Designing a minibinder for a chemoreceptor zinc-binding protein

An arginine sits on a helix of the target, its positive charge just beyond a row of alanines and leucines. It belongs to a chemoreceptor zinc-binding domain-containing protein from Pseudomonadota, faced here by an 87-residue minibinder. Every structure and binding outcome below is a computer prediction, not a measurement.

The target sequence: MQFLRRVLGSHRASSAAPPLALYDSAAAPDSRPADTLLAALDIDAAINAHERWKDRLMDYLEGRTTVGLDPAQVRRADQSALGRWLHGVGGELLGDQPAYPLLVARYQYFHEQAATLVELAQQGEWDRAVQVLNGGYRYGSSQVVLLLKELKRGLA

The starting binder, our initial running best: ESIYRRMMRKMVENPKEAYEVLEEYFENPDIDPEELAEKFKEKVGFDEEEVDYLIENFDDLLGDDDDDGGSAFFDFFLALFDYYRSR

Structure prediction before any mutation:
């Protein structure tokens, strides 16, 4: 199944594709240096990847998938799209920023909470799963997004 | 600069063309990777190294249903679209 088509289909906003008029060549899109714009877009793409990862986890927990999840694999903070970005291109672009080591640590924490959430759900421990979902899982995710936005704001 | 970053830069520099090629993929996700890469070369200006990278890494860049499930082009395209929409 094509993940890209599935994700776009689930949004269903105003059509399968944005209006081409938005990209009309008569409107100059941006005078910002290309390197700065590219870095900002990379960070926004990283946030999108994180949100999409969370959507897939929720699909699993709500019974909308047929394939089980392995909590040990969920725990791996270096295998997701954002995780690969953090250990690759993101590190090359922003690894010297003071917030970057904290972002990596918070992303690891988020994945630890996500793995715990999946384990508890698989064991039928739903009260505890909800506590993790509304506690460390939510907190970890919010910190990851906050730190990505902090890195984006630091682009000058 | 990584090949991936060079590809993304070309999409930023040619947003209408990148959008049109990605729209073709979205409407036909079973498209042959070589055919799609040729469209990026013709419309967005990917060079041969970038074409080869896209073909070799097609599932990672545009794939579905992996454990991670991410699509690098899709995430970047959404960011690019939101940027131009907000201007």
């Amino acid at each position: 199944m094509q993940f890209l088509r599935r994700v776009l289909g689930s949004h269903r906003a105003s059509s399968a594709a944005p209006p081409l008029a938005l990209y009309d060549s008569a409107a100059a899109p941006d005078s910002r240096p290309a390197d700065t714009l590219l870095a900002a877009l990379d960070i926004d793409a990283a946030i999108n990847a994180h949100e999409r990862w969370k959507d897939r986890l929720m699909d699993y927990l709500e019974g909308r998938t047929t394939v089980g999840l392995d909590p040990a694999q969920v725990r791996r903070a270096d295998q997701s799209a954002l995780g690969r970005w953090l250990h690759g291109v993101g590190g090359e672009l922003l690894g010297d920023q003071p917030a970057y080591p904290l972002l990596v640590a918070r992303y690891q924490y988020f994945h630890e909470q996500a793995a715990t959430l999946v384990e508890l759900a698989q064991q039928g421990e739903w009260d505890r799963a909800v506590q993790v979902l509304n506690g460390g899982y939510r907190y970890g995710s919010s910190q990851v997004v906050l730190l990505l936005k902090e890195l984006k704001r630091g682009l000058a | 600069e990584s090949i991936y970053r060079r590809m993304m830069r070309k999409m930023v520099e040619n947003p209408k063309e990148a959008y049109e090629v990605l729209e073709e993929y979205f409407e036909n996700p079973d498209i042959d990777p070589e055919e799609l890469a040729e469209k990026f070369k013709e419309k967005v200006g990917f060079d041969e190294e970038e074409v080869d990278y896209l073909i070799e890494n097609f599932d990672d860049l545009l794939g579905d249903d992996d454990d991670d499930g991410g699509s690098a082009f899709f995430d970047f395209f959404l960011a690019l679209f939101d940027y131009y929409r907000s201007r």

Binder Arg5 forms a salt bridge with target Asp42 and rests against Leu38 and Leu93. Binder Asp64 hydrogen-bonds to the backbone of target Met1 and Gln2, while binder Arg87 grazes target Pro29. Do R5M, D64T and R87Y make the association less stable? Yes, it is predicted to become less stable. No reliable bound arrangement emerges; lost polar contacts may matter, but no single change can be blamed.

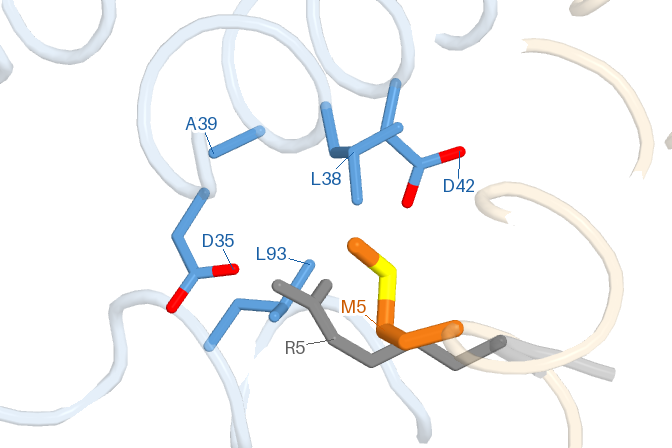
R5M is shown with the old side chain gray, the new one orange, and target residues, including Leu38, Asp42 and Leu93, blue. Each close-up shows one of several predicted models, with close polar atoms joined by dashes; the text follows the consensus of the predictions, so the two can differ.

Binder Ser71 only just reaches target Arg52, our opening arginine. Does S71Q make this binder stickier? Yes, it is modelled as stickier and becomes the running best. Gln71 lies against that arginine, probably because its longer side chain spans the gap.

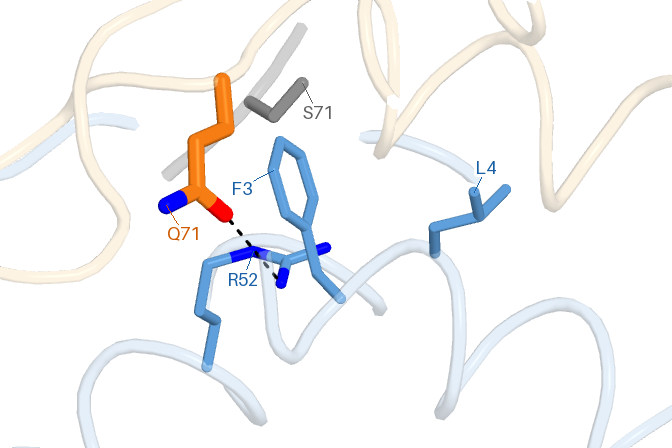
S71Q appears with target Phe3, Leu4 and Arg52.

Binder Leu78 contacts target Val7 and Asn48. Could you tell me whether L78H improves affinity? No, predicted affinity is steady, and leucine stays. Histidine keeps both contacts, suggesting some tolerance for polarity here.

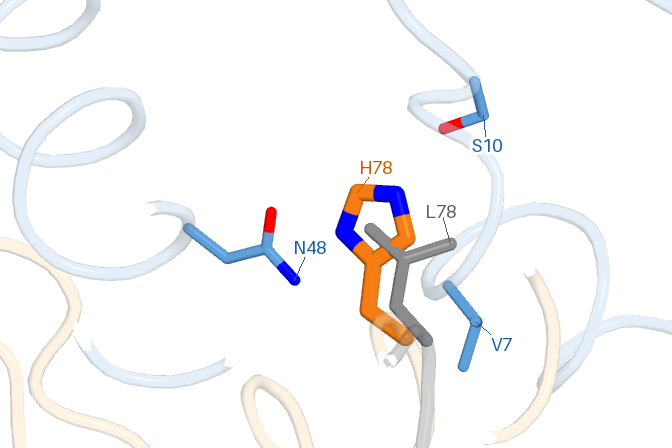
L78H appears with target Val7, Ser10 and Asn48.

Binder Arg9 pairs with target Asp35 and touches Arg32 and Leu38. Binder Lys16 meets target Leu20, and Leu78 has the partners just described. Consider R9I, K16M and L78K. Do they raise, lower or preserve binding? They lower predicted binding sharply, leaving no trustworthy complex. A charge beside the nonpolar target Val7 might be costly, but the three effects cannot be separated.

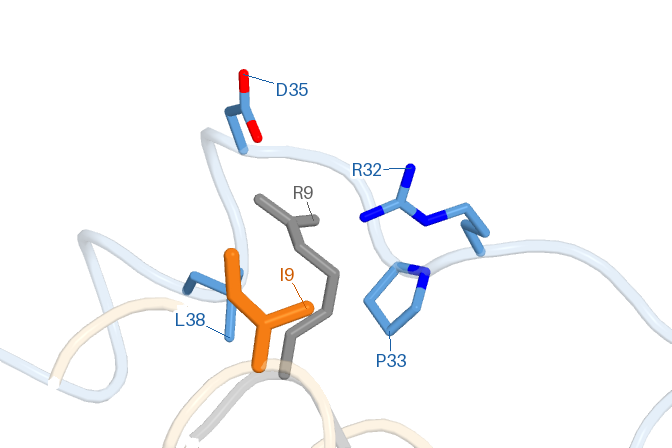
R9I is laid onto the earlier design's pose, near target Arg32, Asp35 and Leu38.

Binder Tyr19 rests on target Pro19 and Tyr23, binder Glu20 brushes target Leu20, and binder Phe77 also meets Tyr23. How would binding shift with Y19F, E20D and F77R? It would be expected to weaken greatly. The binder cannot be placed with confidence. Exchanging an aromatic ring for a charge is the most drastic change, though its role is unproven.

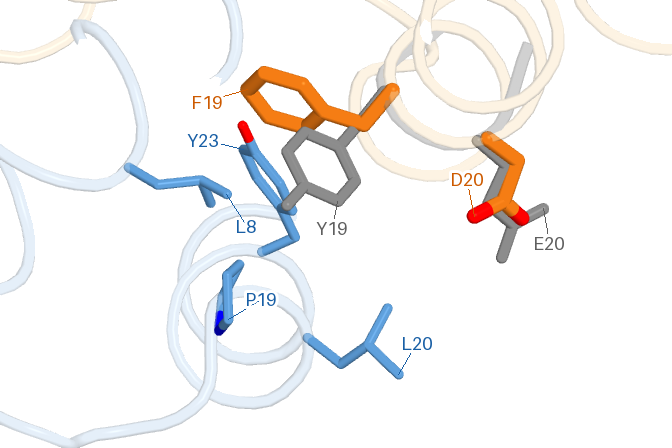
Y19F and E20D are laid onto the earlier design's pose, near target Pro19, Leu20 and Tyr23.

Binder Arg5 and Arg9 pair with target Asp42 and Asp35 respectively, and binder Pro15 touches target Tyr23. What do R5K, R9Y and P15A do to binding? They weaken it in the prediction. Lys5 switches to target Asp35, Tyr9 lies against target Arg32 and Pro33, and Ala15 keeps its contact. Giving up the salt bridge to Asp42 may contribute, although binder Tyr4 now hydrogen-bonds there.

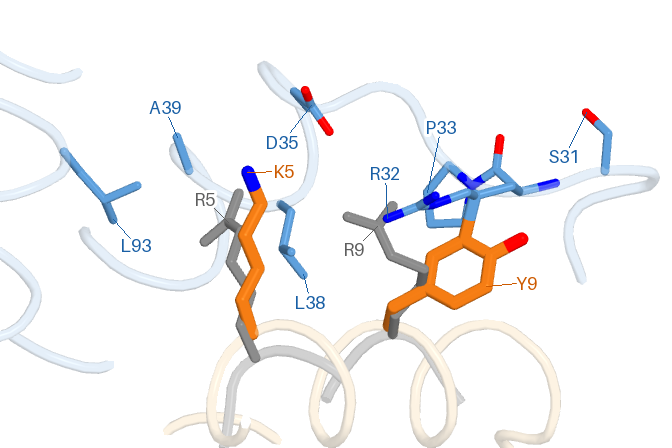
R9Y and R5K appear with target Arg32, Pro33, Asp35 and Leu38.

Binder Asp75 nestles against target Ala45, Asn48 and Ala49 and forms a salt bridge with Arg52. Does D75N make the association less stable? Yes, it is computed to be far less stable, with no dependable pose. Asparagine has nearly the same shape but no charge, so the attraction to Arg52 is probably an anchor.

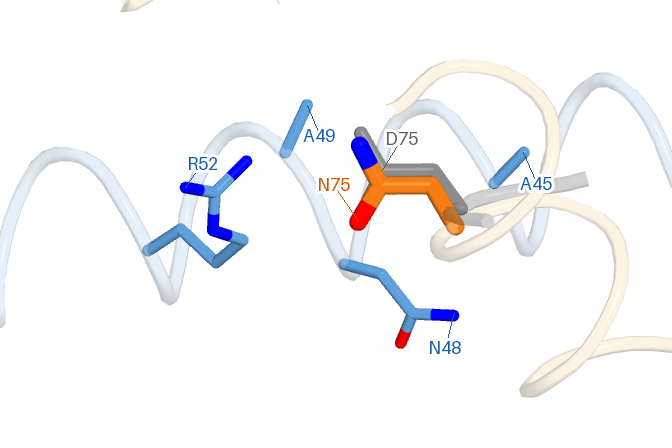
D75N appears with target Ala45, Asn48, Ala49 and Arg52.

Binder Met8 skims target Leu38, binder Phe58 has no lasting target contact, and binder Asp65 pairs with target Arg6 and Arg52. Do M8K, F58Y and D65E make this binder stickier? Yes, it is predicted to be stickier, and all three join S71Q in the running best. The binder shifts, Lys8 forms a salt bridge with target Asp42, and Glu65 leaves the arginines for target Gln2. The new charge pair plausibly helps, though no design isolates it.

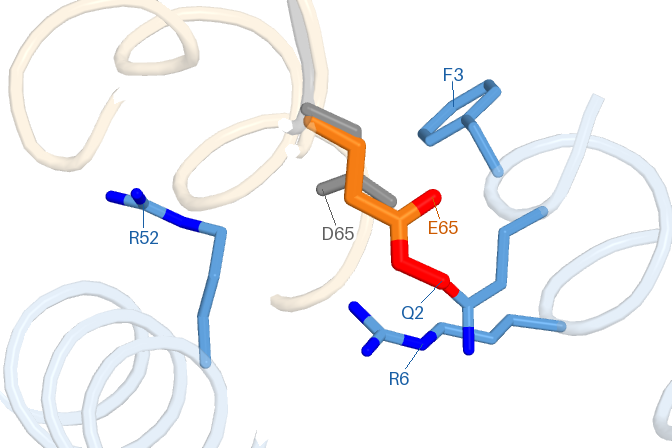
D65E appears with target Gln2, Phe3, Arg6 and Arg52.

Binder Ile55 makes no consistent contact with the target. Would you say that I55V improves affinity? No, computed affinity is steady, so isoleucine remains. The pose moves, but valine also lacks a target partner, which may be why trimming this side chain matters little.

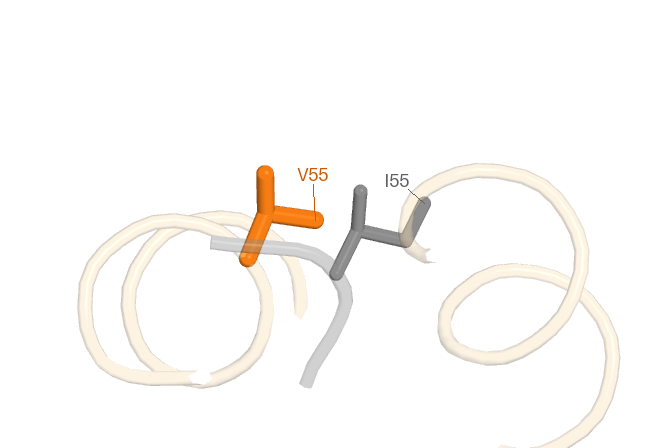
I55V appears with no target residue close enough to draw.

Binder Glu27 likewise has no regular partner on the target. Consider E27D. Does it raise, lower or preserve binding? It preserves predicted binding and is not kept. Aspartate retains the charge and only grazes target Met1, apparently too lightly to count.

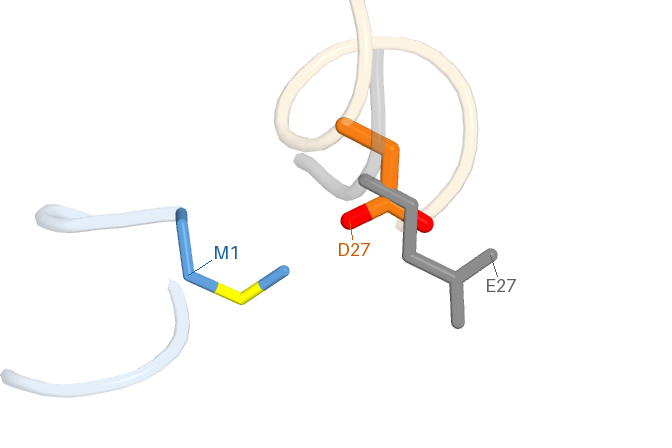
E27D appears beside target Met1.

Binder Tyr19 now brushes target Val7, binder Phe81 presses against that same valine, and binder Asp67 skims target Arg52 and Arg56. How would binding shift with Y19L, D67E and F81E? It would be expected to weaken greatly. In a shifted pose, Leu19 and Glu81 hold no steady target contact, and Glu67 just reaches Arg56. Removing aromatic rings from a nonpolar patch is a plausible cause.

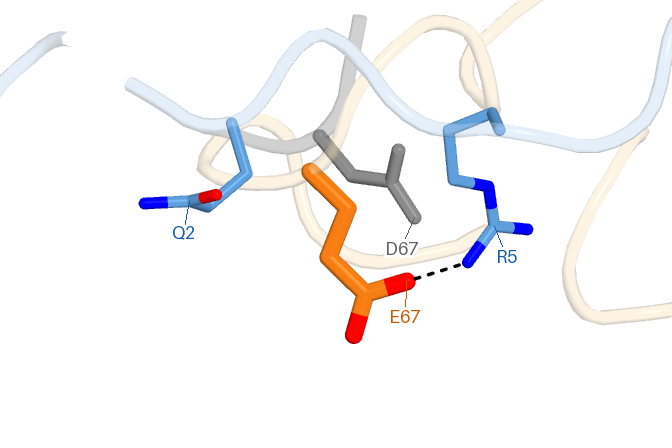
D67E appears with target Gln2 and Arg5, the old binder laid onto the new pose.

Binder Phe74 leans on target Phe3. What does F74M do to binding? Nothing notable; modelled binding holds steady, and phenylalanine stays. Methionine meets the same ring, suggesting that a sizeable hydrophobic side chain is enough here.

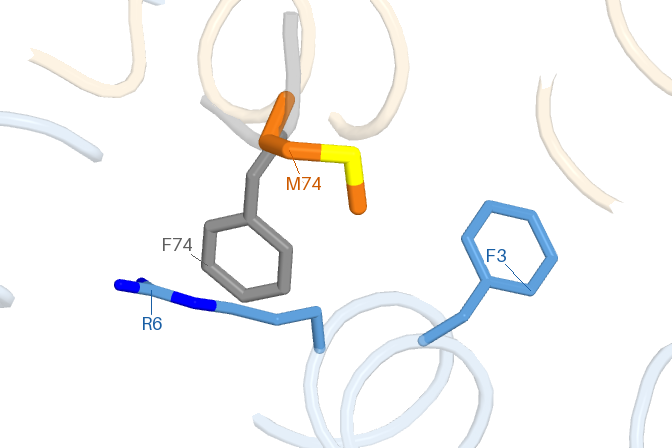
F74M appears with target Phe3 and Arg6.

Binder Asp47, Ile55 and Ala72 all lack steady target contacts. Do D47T, I55V and A72D make the association less stable? Yes, predicted stability falls. The replacements find no target partners either, so their own contacts do not explain this. The pose shifts, however, and binder Asp68 loses a salt bridge with target Arg52. Since I55V alone is neutral, suspicion falls on the other two.

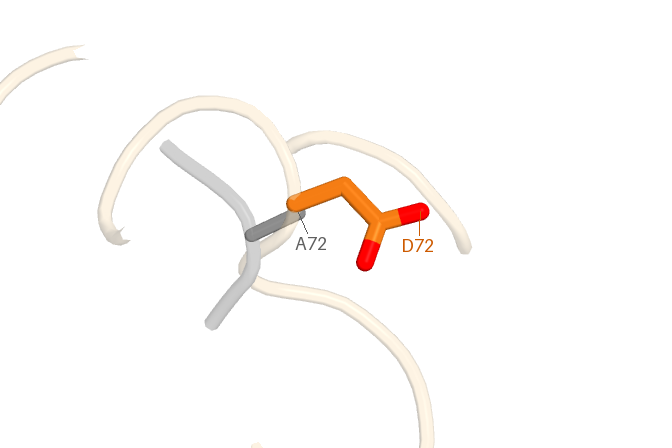
A72D appears with no target residue near enough to draw.

Binder Ala79 sits against target Asp44. Does A79F make this binder stickier? No, it is predicted to be far less sticky, and no convincing complex forms. Alanine probably lets the two helices approach closely, leaving no room for a ring.

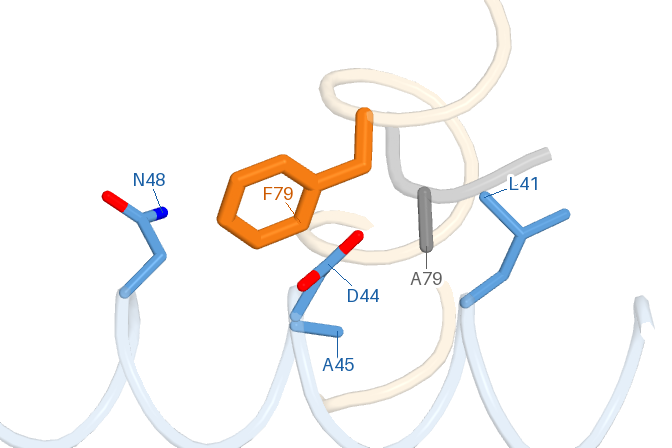
A79F appears with target Leu41, Asp44, Ala45 and Asn48.

Binder Arg9 pairs with target Asp35 and touches Leu38, binder Tyr25 has no steady target contact, and binder Asp67 skims target Arg52 and Arg56. Can you tell whether R9L, Y25A and D67E improve affinity? Yes, predicted affinity improves, and all three enter the running best. Leu9 lightly touches target Ala34 and Leu38, while contacts at the other two positions stay as they were. The gain may come from a shifted pose, in which binder Tyr19 meets target Phe3, binder Phe77 meets target Val7, and binder Gln71 hydrogen-bonds to target Arg6. The salt bridge from position 9 thus seems dispensable in this setting.

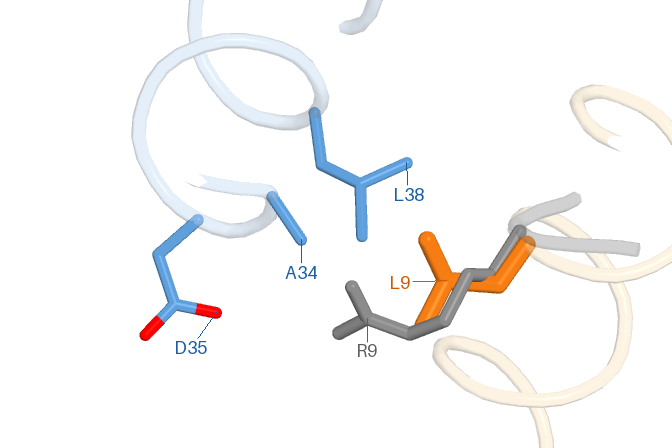
R9L appears with target Ala34, Asp35 and Leu38.

This design is the overall best, carrying M8K, R9L, Y25A, F58Y, D65E, D67E and S71Q, and is predicted to bind far better than the start.

Its sequence: ESIYRRMKLKMVENPKEAYEVLEEAFENPDIDPEELAEKFKEKVGFDEEEVDYLIENYDDLLGDEDEDGGQAFFDFFLALFDYYRSR

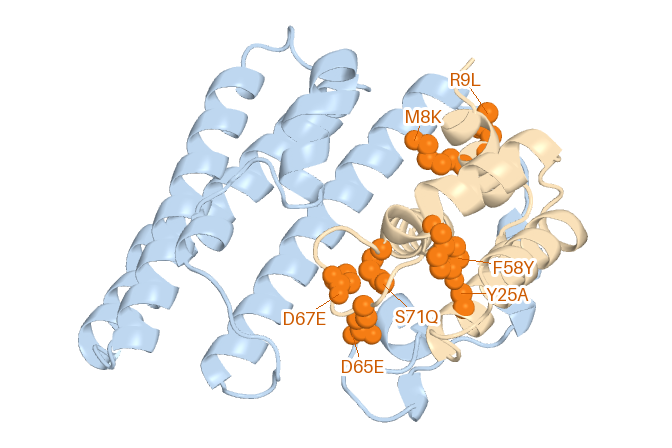
The final complex shows the target in pale blue and the binder in pale orange, with side chains that differ from the start as orange spheres.

The predictions favor a binder that combines close hydrophobic packing with well-placed charges. The clearest lessons come from single changes: keep a negative charge at binder position 75 facing target Arg52, a small side chain at 79, and glutamine rather than serine at 71.

The modelled interface also places binder Phe76 and Tyr83 against target Leu41, and binder Tyr19, Phe26, Phe77 and Phe81 over the patch that includes target Phe3, Val7 and Tyr23. Positive binder residues Arg5 and Lys8 meet target Asp35 and Asp42, while binder Asp60 and Asp68 meet target Arg84 and Arg56. These preferences are less certain, since they rest on contacts and grouped changes.

Binder position 74 tolerates methionine and 78 tolerates histidine, with no predicted gain. The predictions argue against neutralizing Asp75, putting a bulky ring at 79 and, more tentatively, introducing charges at the hydrophobic binder positions 77, 78 and 81.